# Fitting a nanobody to a Cytophagales ADP-ribose pyrophosphatase

The site on this ADP-ribose pyrophosphatase from Cytophagales is built largely of strands, where hydrophobic side chains lie beside charged groups and exposed backbone. A binder must cover the greasy parts without leaving buried polar atoms unpaired. All structures and binding effects described here come from computation, not experiment.

Target sequence: MEKQVEVTVSAIIFNSKHEVLLCQSSKWNNQWVIPGGHVEYSEKLEDALKREVLEETGLNVRDISIASLQESIDSDSFHQPRHMLFIDYFCNTDEVDVQLNDEADRFEWVD

Starting nanobody: QVQLVESGGGSVQAGGSLRLSCAASGNVSSINRYGWFRQAPGKEREGVAALELLAGITYYADSVKGRFTVSLDNAKNTVYLQMNSLKPEDTALYYCAALELIYLPGTLLKTVKFYWGQGTQVTVSA

Predicted starting complex, target first:
């Protein structure tokens, strides 16, 4: 199996009240996380962000801008050696109706 | 936990300069981005400048571009905002902020935390 550099996107989503969306699942020890996922082959970064957010939360986002970049190379946190680039975005939504898929059980808008 | 303490505010005449400092302490190695915000009386808080740490990317509000510069002294864990050509409209309480994104061990998932200072007053007289 060939070694690859994995690229992920994640979203810090603000609503009109300037609250941030966090999601929770028992799959991750009930920790509160932001939505995101892998960038697919032939996919632009912002398209990946919109797709992951829509799939996981039902929300459409706008005003996408980079919040942070992170790199992880063969971190002790993984069972296998992995080379990761994490691209984290700020974005806004005008929508209020969150529809979680099966990635998360609960959501909360937090200040 | 991260603590942020602003300093360097004061009164200055229009056209003058000030340099704000934000000393970060605590577990600062996990900070991904620093930012400066301001809030004038009767107005909403607005972002002024920011520095993303991995790539060194800076961001500025249109109203301050070319006049303000954000920078970081890693040795001192101190973020600066150099403010030149100050205008009365720049009068505000200036806040330092930090963004922490922590990925969960062995996963692709992240938590997010924001940290805020208490603010330092900048007053620009005509």
């Amino acid at each position: 199996m060939e070694k690859q550099v994995e690229v992920t996107v994640s979203a810090i989503i603000f609503n009109s009240k300037h609250e941030v969306l966090l999601c929770q699942s028992s799959k991750w020890n009930n920790q509160w996380v932001i939505p995101g996922g892998h960038v697919e082959y032939s996919e632009k970064l912002e398209d990946a962000l919109k797709r992951e957010v829509l799939e996981e939360t039902g929300l459409n986002v706008r005003d996408i801008s980079i919040a942070s970049l992170q790199e992880s190379i063969d971190s002790d946190s993984f069972h296998q050696p992995r080379h990761m680039l994490f691209i984290d975005y700020f974005c806004n939504t005008d929508e209020v109706d969150v529809q979680l898929n099966d990635e998360a059980d609960r959501f909360e808008w937090v200040d | 936990q991260v603590q942020l303490v602003e300093s360097g505010g004061g009164s200055v005449q229009a056209g003058g300069s000030l340099r704000l400092s934000c000393a970060a302490s605590g577990n600062v190695s996990s900070i991904n981005r620093y930012g400066w915000f301001r809030q004038a009386p009767g107005k909403e808080r607005e972002g002024v400048a920011a520095l993303e740490l991995l790539a060194g990317i800076t961001y500025y509000a249109d109203s301050v571009k070319g006049r303000f510069t954000v920078s970081l002294d890693n040795a001192k864990n101190t973020v600066y905002l150099q403010m030149n050509s100050l205008k009365p409209e720049d009068t505000a309480l200036y806040y330092c902020a930090a963004l922490e994104l922590i990925y969960l061990p062995g996963t692709l998932l992240k938590t997010v935390k924001f940290y805020w200072g208490q603010g330092t007053q900048v007053t620009v007289s005509a």

Residues are numbered sequentially along each chain, not by an antibody scheme. Edits are always in the binder, and each variant is compared with the current lead, the best design so far.

Initially, the binder's CDR1 and CDR2 meet the target around I66 to Q70. Its leucine-rich CDR3 covers target residues including I12, V33 and F86, while binder K110 forms a salt bridge with target D88.

## Y59R/L101D

Y59R/L101D is predicted to diminish binding sharply, and the variant has no reliable pose. In the starting design, binder Y59 in CDR2 only grazes target I66, while L101 in CDR3 rests against target D88. An aspartate there could repel D88, although the new arginine may also contribute.

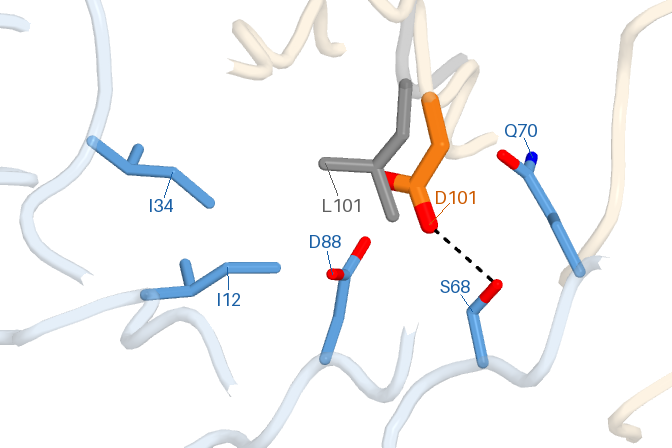
L101D near target I12, I34 and D88, with the old side chain gray, the new one orange and target residues blue. Throughout, dashed lines are the polar contacts of just the one model drawn; a bond that most other predictions lack is treated as absent in the text.

## R33K

With R33K, the modelled interaction gets much stronger. In CDR1, the arginine hydrogen-bonds to the backbone of target I66 and A67 and lies against A67 and F90. The lysine instead contacts target F14 and F90, and the pose shifts.

Binder N32 trades its hydrogen bond to target Q70 for one to the A67 backbone, and binder E52 leaves target S68 and L69. The framework joins in: binder F37 meets target H18, and binder R45 pairs with target D111. Removing the bulky guanidinium group may permit this better seating. The variant becomes the current lead.

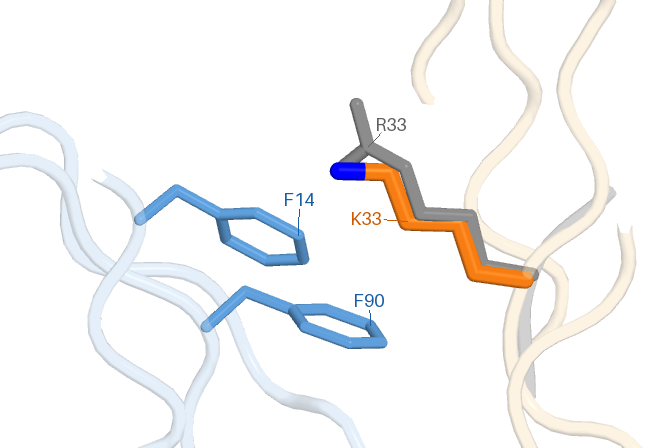
R33K with target F14 and F90, the old binder laid onto the new pose.

## K110R

K110R leaves predicted binding about the same. Both CDR3 side chains hydrogen-bond to target T8, lie against I34 and F86, and form the D88 salt bridge. Arginine also reaches target S10 and the T8 backbone, but lysine apparently does the essential work already and stays.

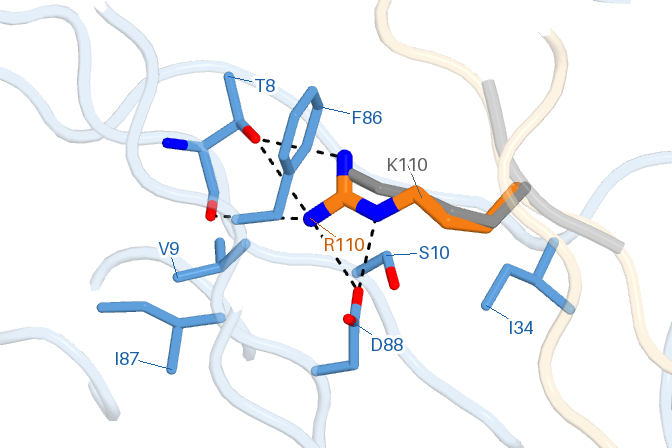
K110R among target T8, S10, I34, F86 and D88.

## T111E

The modelled interaction gets weaker with T111E. This CDR3 threonine hydrogen-bonds to the backbone of target W32, whereas glutamate merely brushes Q31, W32 and V33. Neighboring binder V112 also loses target V20. A long, charged side chain seems a poor substitute for a short one that can donate a hydrogen bond, so threonine remains.

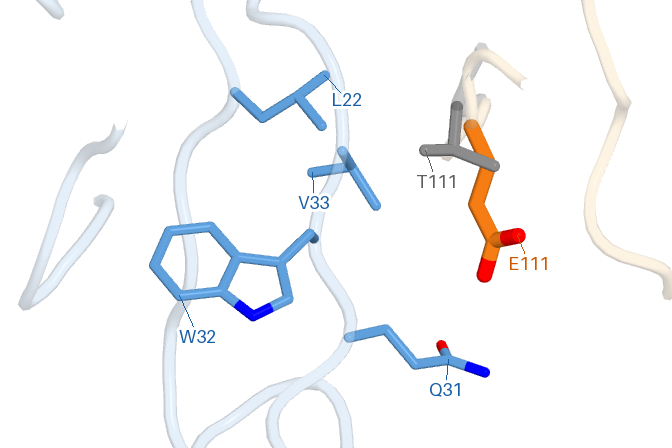
T111E beside target Q31, W32 and V33.

## E52F/T107S/L108Y/L109P

A large drop in binding is predicted for E52F/T107S/L108Y/L109P. In CDR2, phenylalanine keeps contact with target F90 but cannot make glutamate's hydrogen bond to S65. In CDR3, S107 remains marginal, Y108 loses target F78, and P109 preserves contact with target W28 and V33. Binder F114 gains target F14, but binder K110 loses its bond to T8. The lost hydrogen bonds may matter, though no single edit can be blamed.

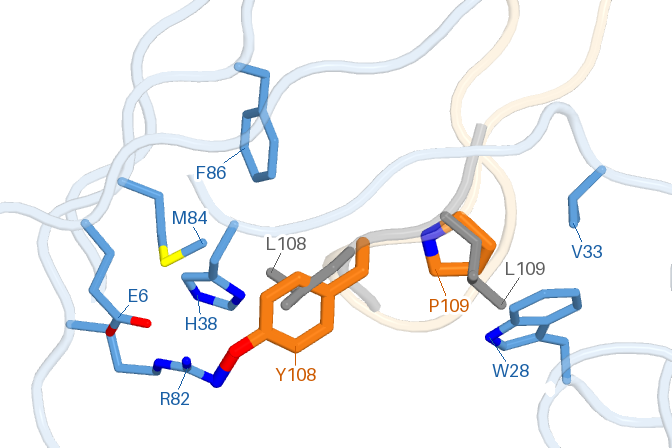
L108Y and L109P near target W28, V33, M84 and F86.

## N32Q

N32Q makes no clear difference to predicted binding. The longer CDR1 amide exchanges a hydrogen bond to the target's A67 backbone for contact with F90, while binder L101 loses target I12. That hydrogen bond appears replaceable, and the current lead stands.

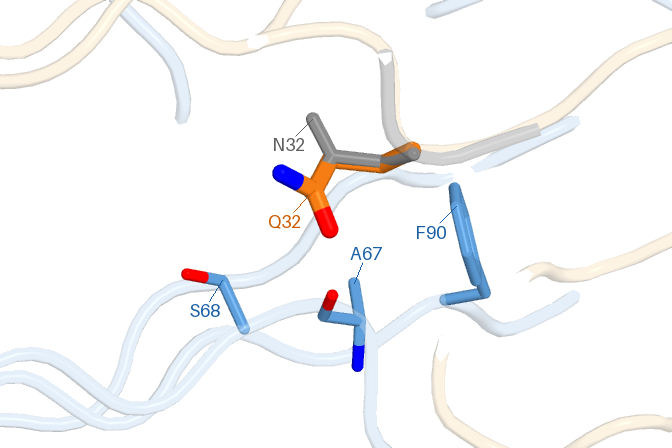
N32Q beside target A67, S68 and F90.

## E52N

Computed binding holds steady with E52N. Asparagine retains the hydrogen bond to target S65 and the contact with F90, and adds a bond to the I66 backbone, while binder K33 loses target F14. This CDR2 position evidently can do without a negative charge, but the edit is not kept.

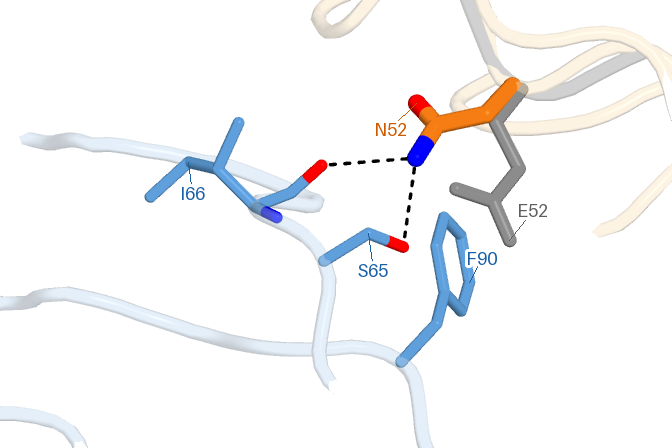
E52N with target S65, I66 and F90.

## L101K/G106V

L101K/G106V is predicted to diminish binding greatly, leaving no dependable pose. In the current lead's CDR3, L101 touches target I12 and D88, and G106 skims target S77 and F78. Lysine might look like a partner for D88, but it would put charge beside hydrophobic I12. Both charged replacements at 101 accompany a lost pose, suggesting that leucine suits the spot. Neither is tested alone, however, and valine could also strain the loop.

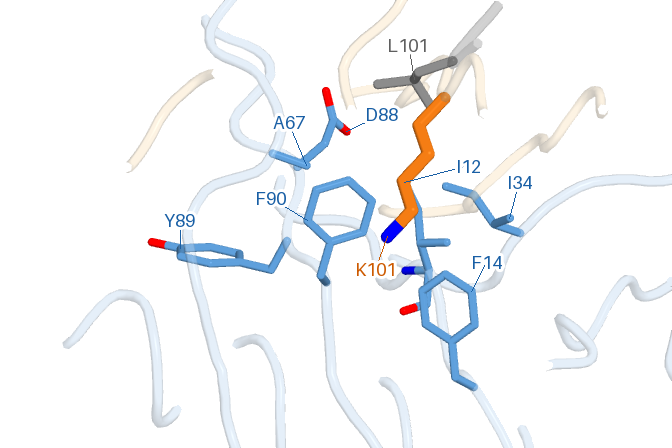
L101K near target I12, I34 and D88, the variant laid onto the earlier design's pose.

## L108V

The modelled interaction is essentially unchanged by L108V. The shorter CDR3 side chain still reaches target F78 and F86 but gives up M84, which suggests that this contact adds little. Leucine stays.

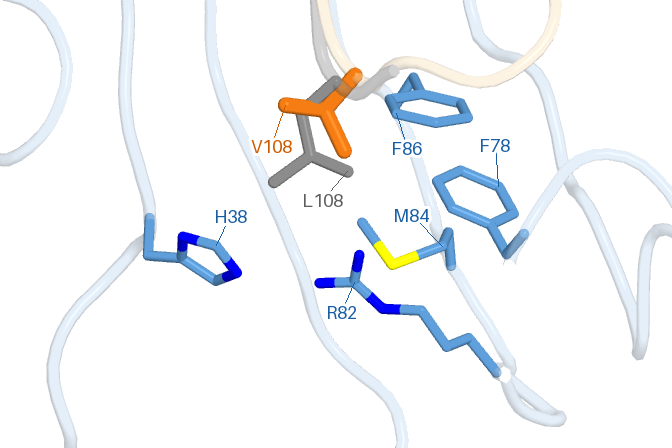
L108V near target F78, M84 and F86.

## N32Q/L109P/K110R/F114R

Together, N32Q/L109P/K110R/F114R are predicted to boost binding. Binder Q32 loses the bond to target A67 and sits loosely nearby. P109 keeps target W28 and V33, and R110 keeps the D88 salt bridge but lacks the T8 bond. Late in CDR3, R114 gives up phenylalanine's contact with target V20, stays against D111 and hydrogen-bonds to the H18 backbone.

Binder V112 gains target I34, while binder L101, Y103 and L108 lose target I12, D88 and F86, respectively. Since N32Q and K110R are neutral alone, the gain may come from arginine suiting the acidic surroundings of D111, from proline stiffening the loop, or from the combination. All four edits enter the current lead.

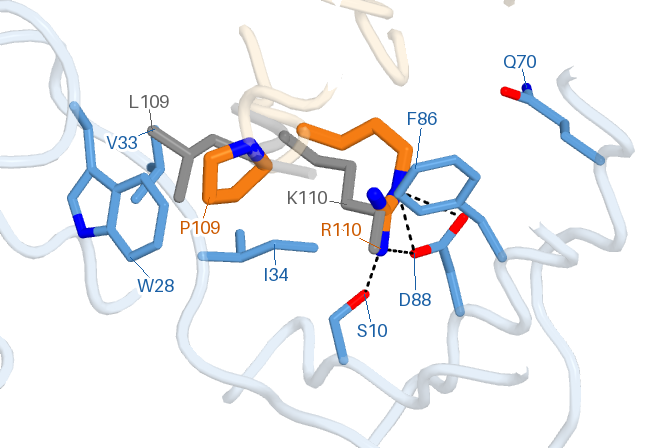
K110R and L109P with target W28, V33, I34, F86 and D88.

## K33E/L108F

The modelled interaction gets stronger with K33E/L108F. Binder E33 keeps target F90, leaves F14 and hydrogen-bonds to H18. Where binder L108 now touches target W28, phenylalanine instead lies against T8, G36 and G37. Glycines leave backbone exposed, which may suit a flat ring.

In the framework, binder E44 gains a salt bridge with target K17, despite approaching the like-charged E19, and binder G47 forms a backbone hydrogen bond with K17. These gains seem to outweigh binder L54 slipping off target S68 and binder R110 fitting less snugly against D88. Both edits carry forward, their contributions unseparated.

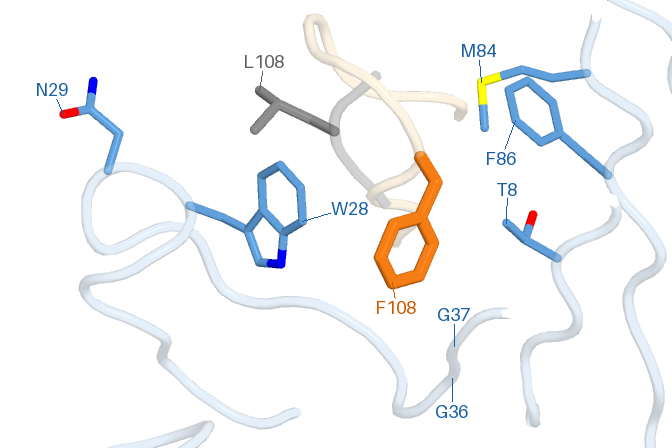
L108F with target T8, W28, G36 and G37.

## L54I/P105V/T107S/R110H

L54I/P105V/T107S/R110H has little net effect on predicted binding. In CDR2, I54 keeps target I66 but loses A67. In CDR3, position 105 still lacks a stable contact, and S107 settles against target F86. Binder H110 loses the T8 bonds and replaces the D88 salt bridge with a hydrogen bond, while retaining its backbone bond to I34. A full positive charge may therefore be optional, unless the other edits compensate. None is adopted.

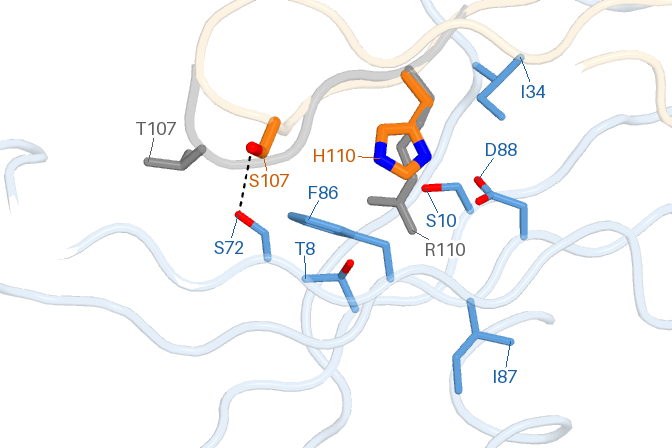
R110H and T107S near target T8, I34, F86 and D88.

## L54Y

Predicted binding is no different with L54Y. Tyrosine covers target I66 and A67, as leucine does, and extends to S68. This part of CDR2 seems to have room for a ring without rewarding it, so leucine remains.

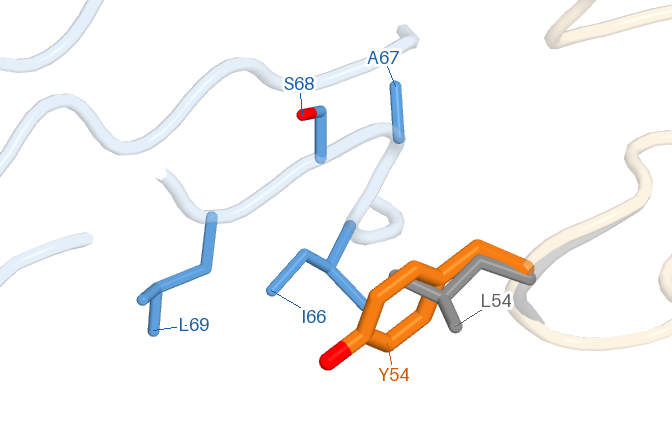
L54Y along target I66, A67 and S68.

## Q32I/E33F/E52S/Y59N

Q32I/E33F/E52S/Y59N makes the modelled interaction weaker. All three new side chains at 32, 33 and 52 still touch target F90, but the hydrogen bonds from binder 33 to target H18 and from binder 52 to target S65 disappear. Binder N59 also loses tyrosine's contact with H18, and the framework lets go of target K17.

Binder L54 and R110 regain packing with target S68 and D88. That apparently cannot offset the losses around K17 and H18, and the set is dropped.

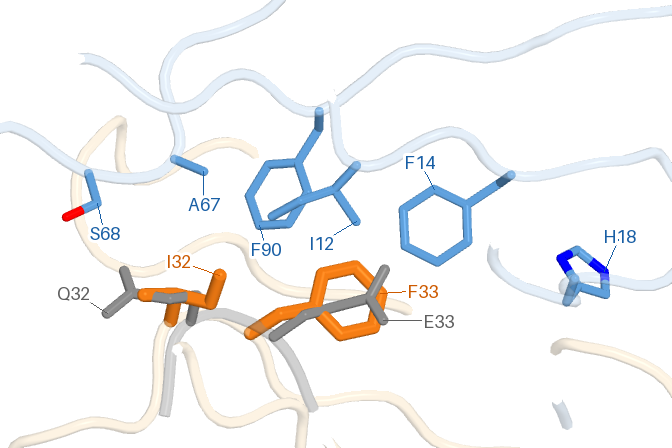
Q32I and E33F near target F14, H18 and F90.

## E33R/R114F

Restoring two starting residues through E33R/R114F is predicted to diminish binding severely. Binder R33 lies against target F14 and F90, and F114 against target V20, V110 and D111, but both positions lose their hydrogen bonds to H18. The framework's links to target K17 vanish too.

Binder L99 and R110 add packing with target F90 and D88, yet this seems a poor exchange for the polar contacts. Either reversion could drive the decline, and the current lead is retained.

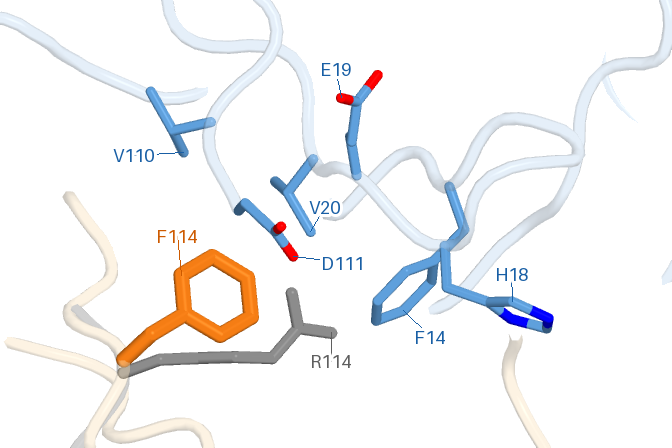
R114F among target H18, V20, V110 and D111.

## L54N/T111W

The modelled interaction gets far weaker with L54N/T111W, and no trustworthy pose emerges. In the current lead, binder L54 covers target I66 and A67, and binder T111 bonds to the target's W32 backbone. Tryptophan may be too large and, like glutamate, lacks threonine's hydroxyl. Losing hydrophobic cover at 54 could also contribute.

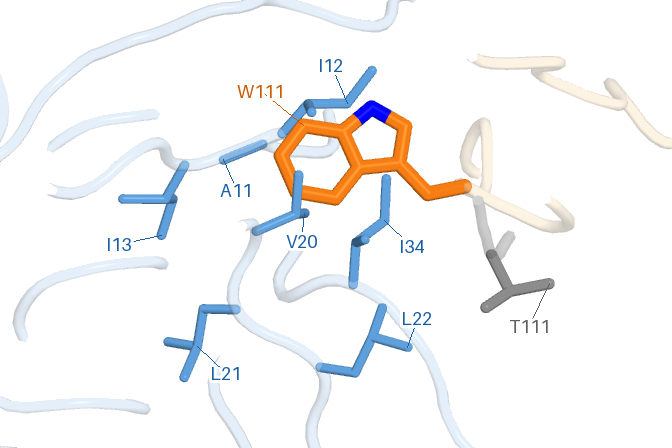
T111W near target I12, V20, L22 and I34, the variant laid onto the earlier design's pose.

## A55S/Y59F

A55S/Y59F leaves computed binding roughly level. In CDR2, serine only skirts target S65 and I66, as alanine does, and phenylalanine preserves tyrosine's contact with target H18. The ring at 59 appears sufficient without its hydroxyl. Neither edit is kept.

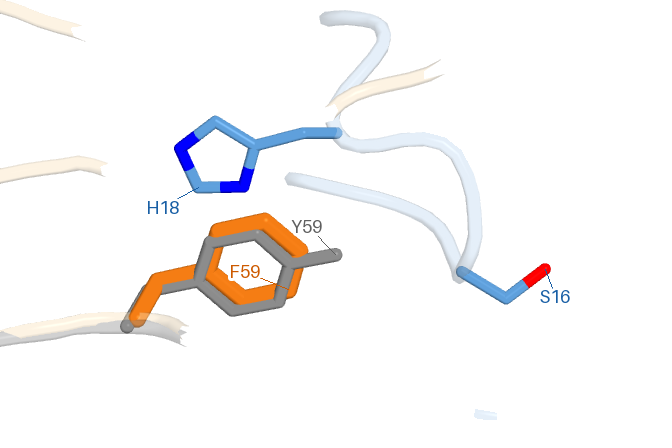
Y59F beside target S16 and H18.

## What this target wants from a binder

The best design is the one reached with K33E/L108F. Relative to the start it carries N32Q/R33E/L108F/L109P/K110R/F114R, and it has a confidently modelled interface and much stronger predicted binding.

Final nanobody: QVQLVESGGGSVQAGGSLRLSCAASGNVSSIQEYGWFRQAPGKEREGVAALELLAGITYYADSVKGRFTVSLDNAKNTVYLQMNSLKPEDTALYYCAALELIYLPGTFPRTVKRYWGQGTQVTVSA

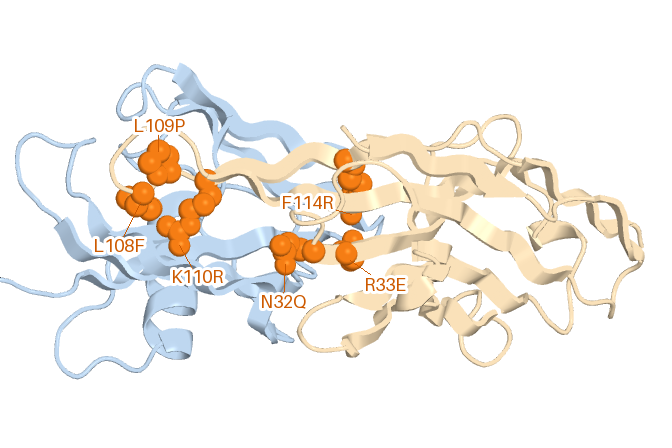
The whole final complex, with the target pale blue, the binder pale orange and side chains that differ from the start as orange spheres.

The predictions favor a hydrophobic CDR3 held by well-placed polar groups. Binder L99 and V112 cover the area around target I12, P109 meets target W28 and V33, and F108 lies over target G36 and G37. Binder Y103 and R110 engage target D88. Position 110 accepts lysine or arginine, and perhaps histidine, each with a backbone bond to target I34. Position 111 favors a small hydrogen-bonding side chain such as threonine.

Around target K17, H18 and D111, the favored design offers polar partners: binder E33 and R114, supported by framework E44, R45 and G47. Several of these choices are tested only in combination. In CDR2, the predictions favor a residue at 52 that can bond to target S65, a hydrophobic or aromatic one at 54, and a ring at 59.

They disfavor arginine at binder 33 and glutamate at 111. Less certainly, they argue against charge at 101, bulk at 111, and trading the hydrogen bonds to target H18 for more packing.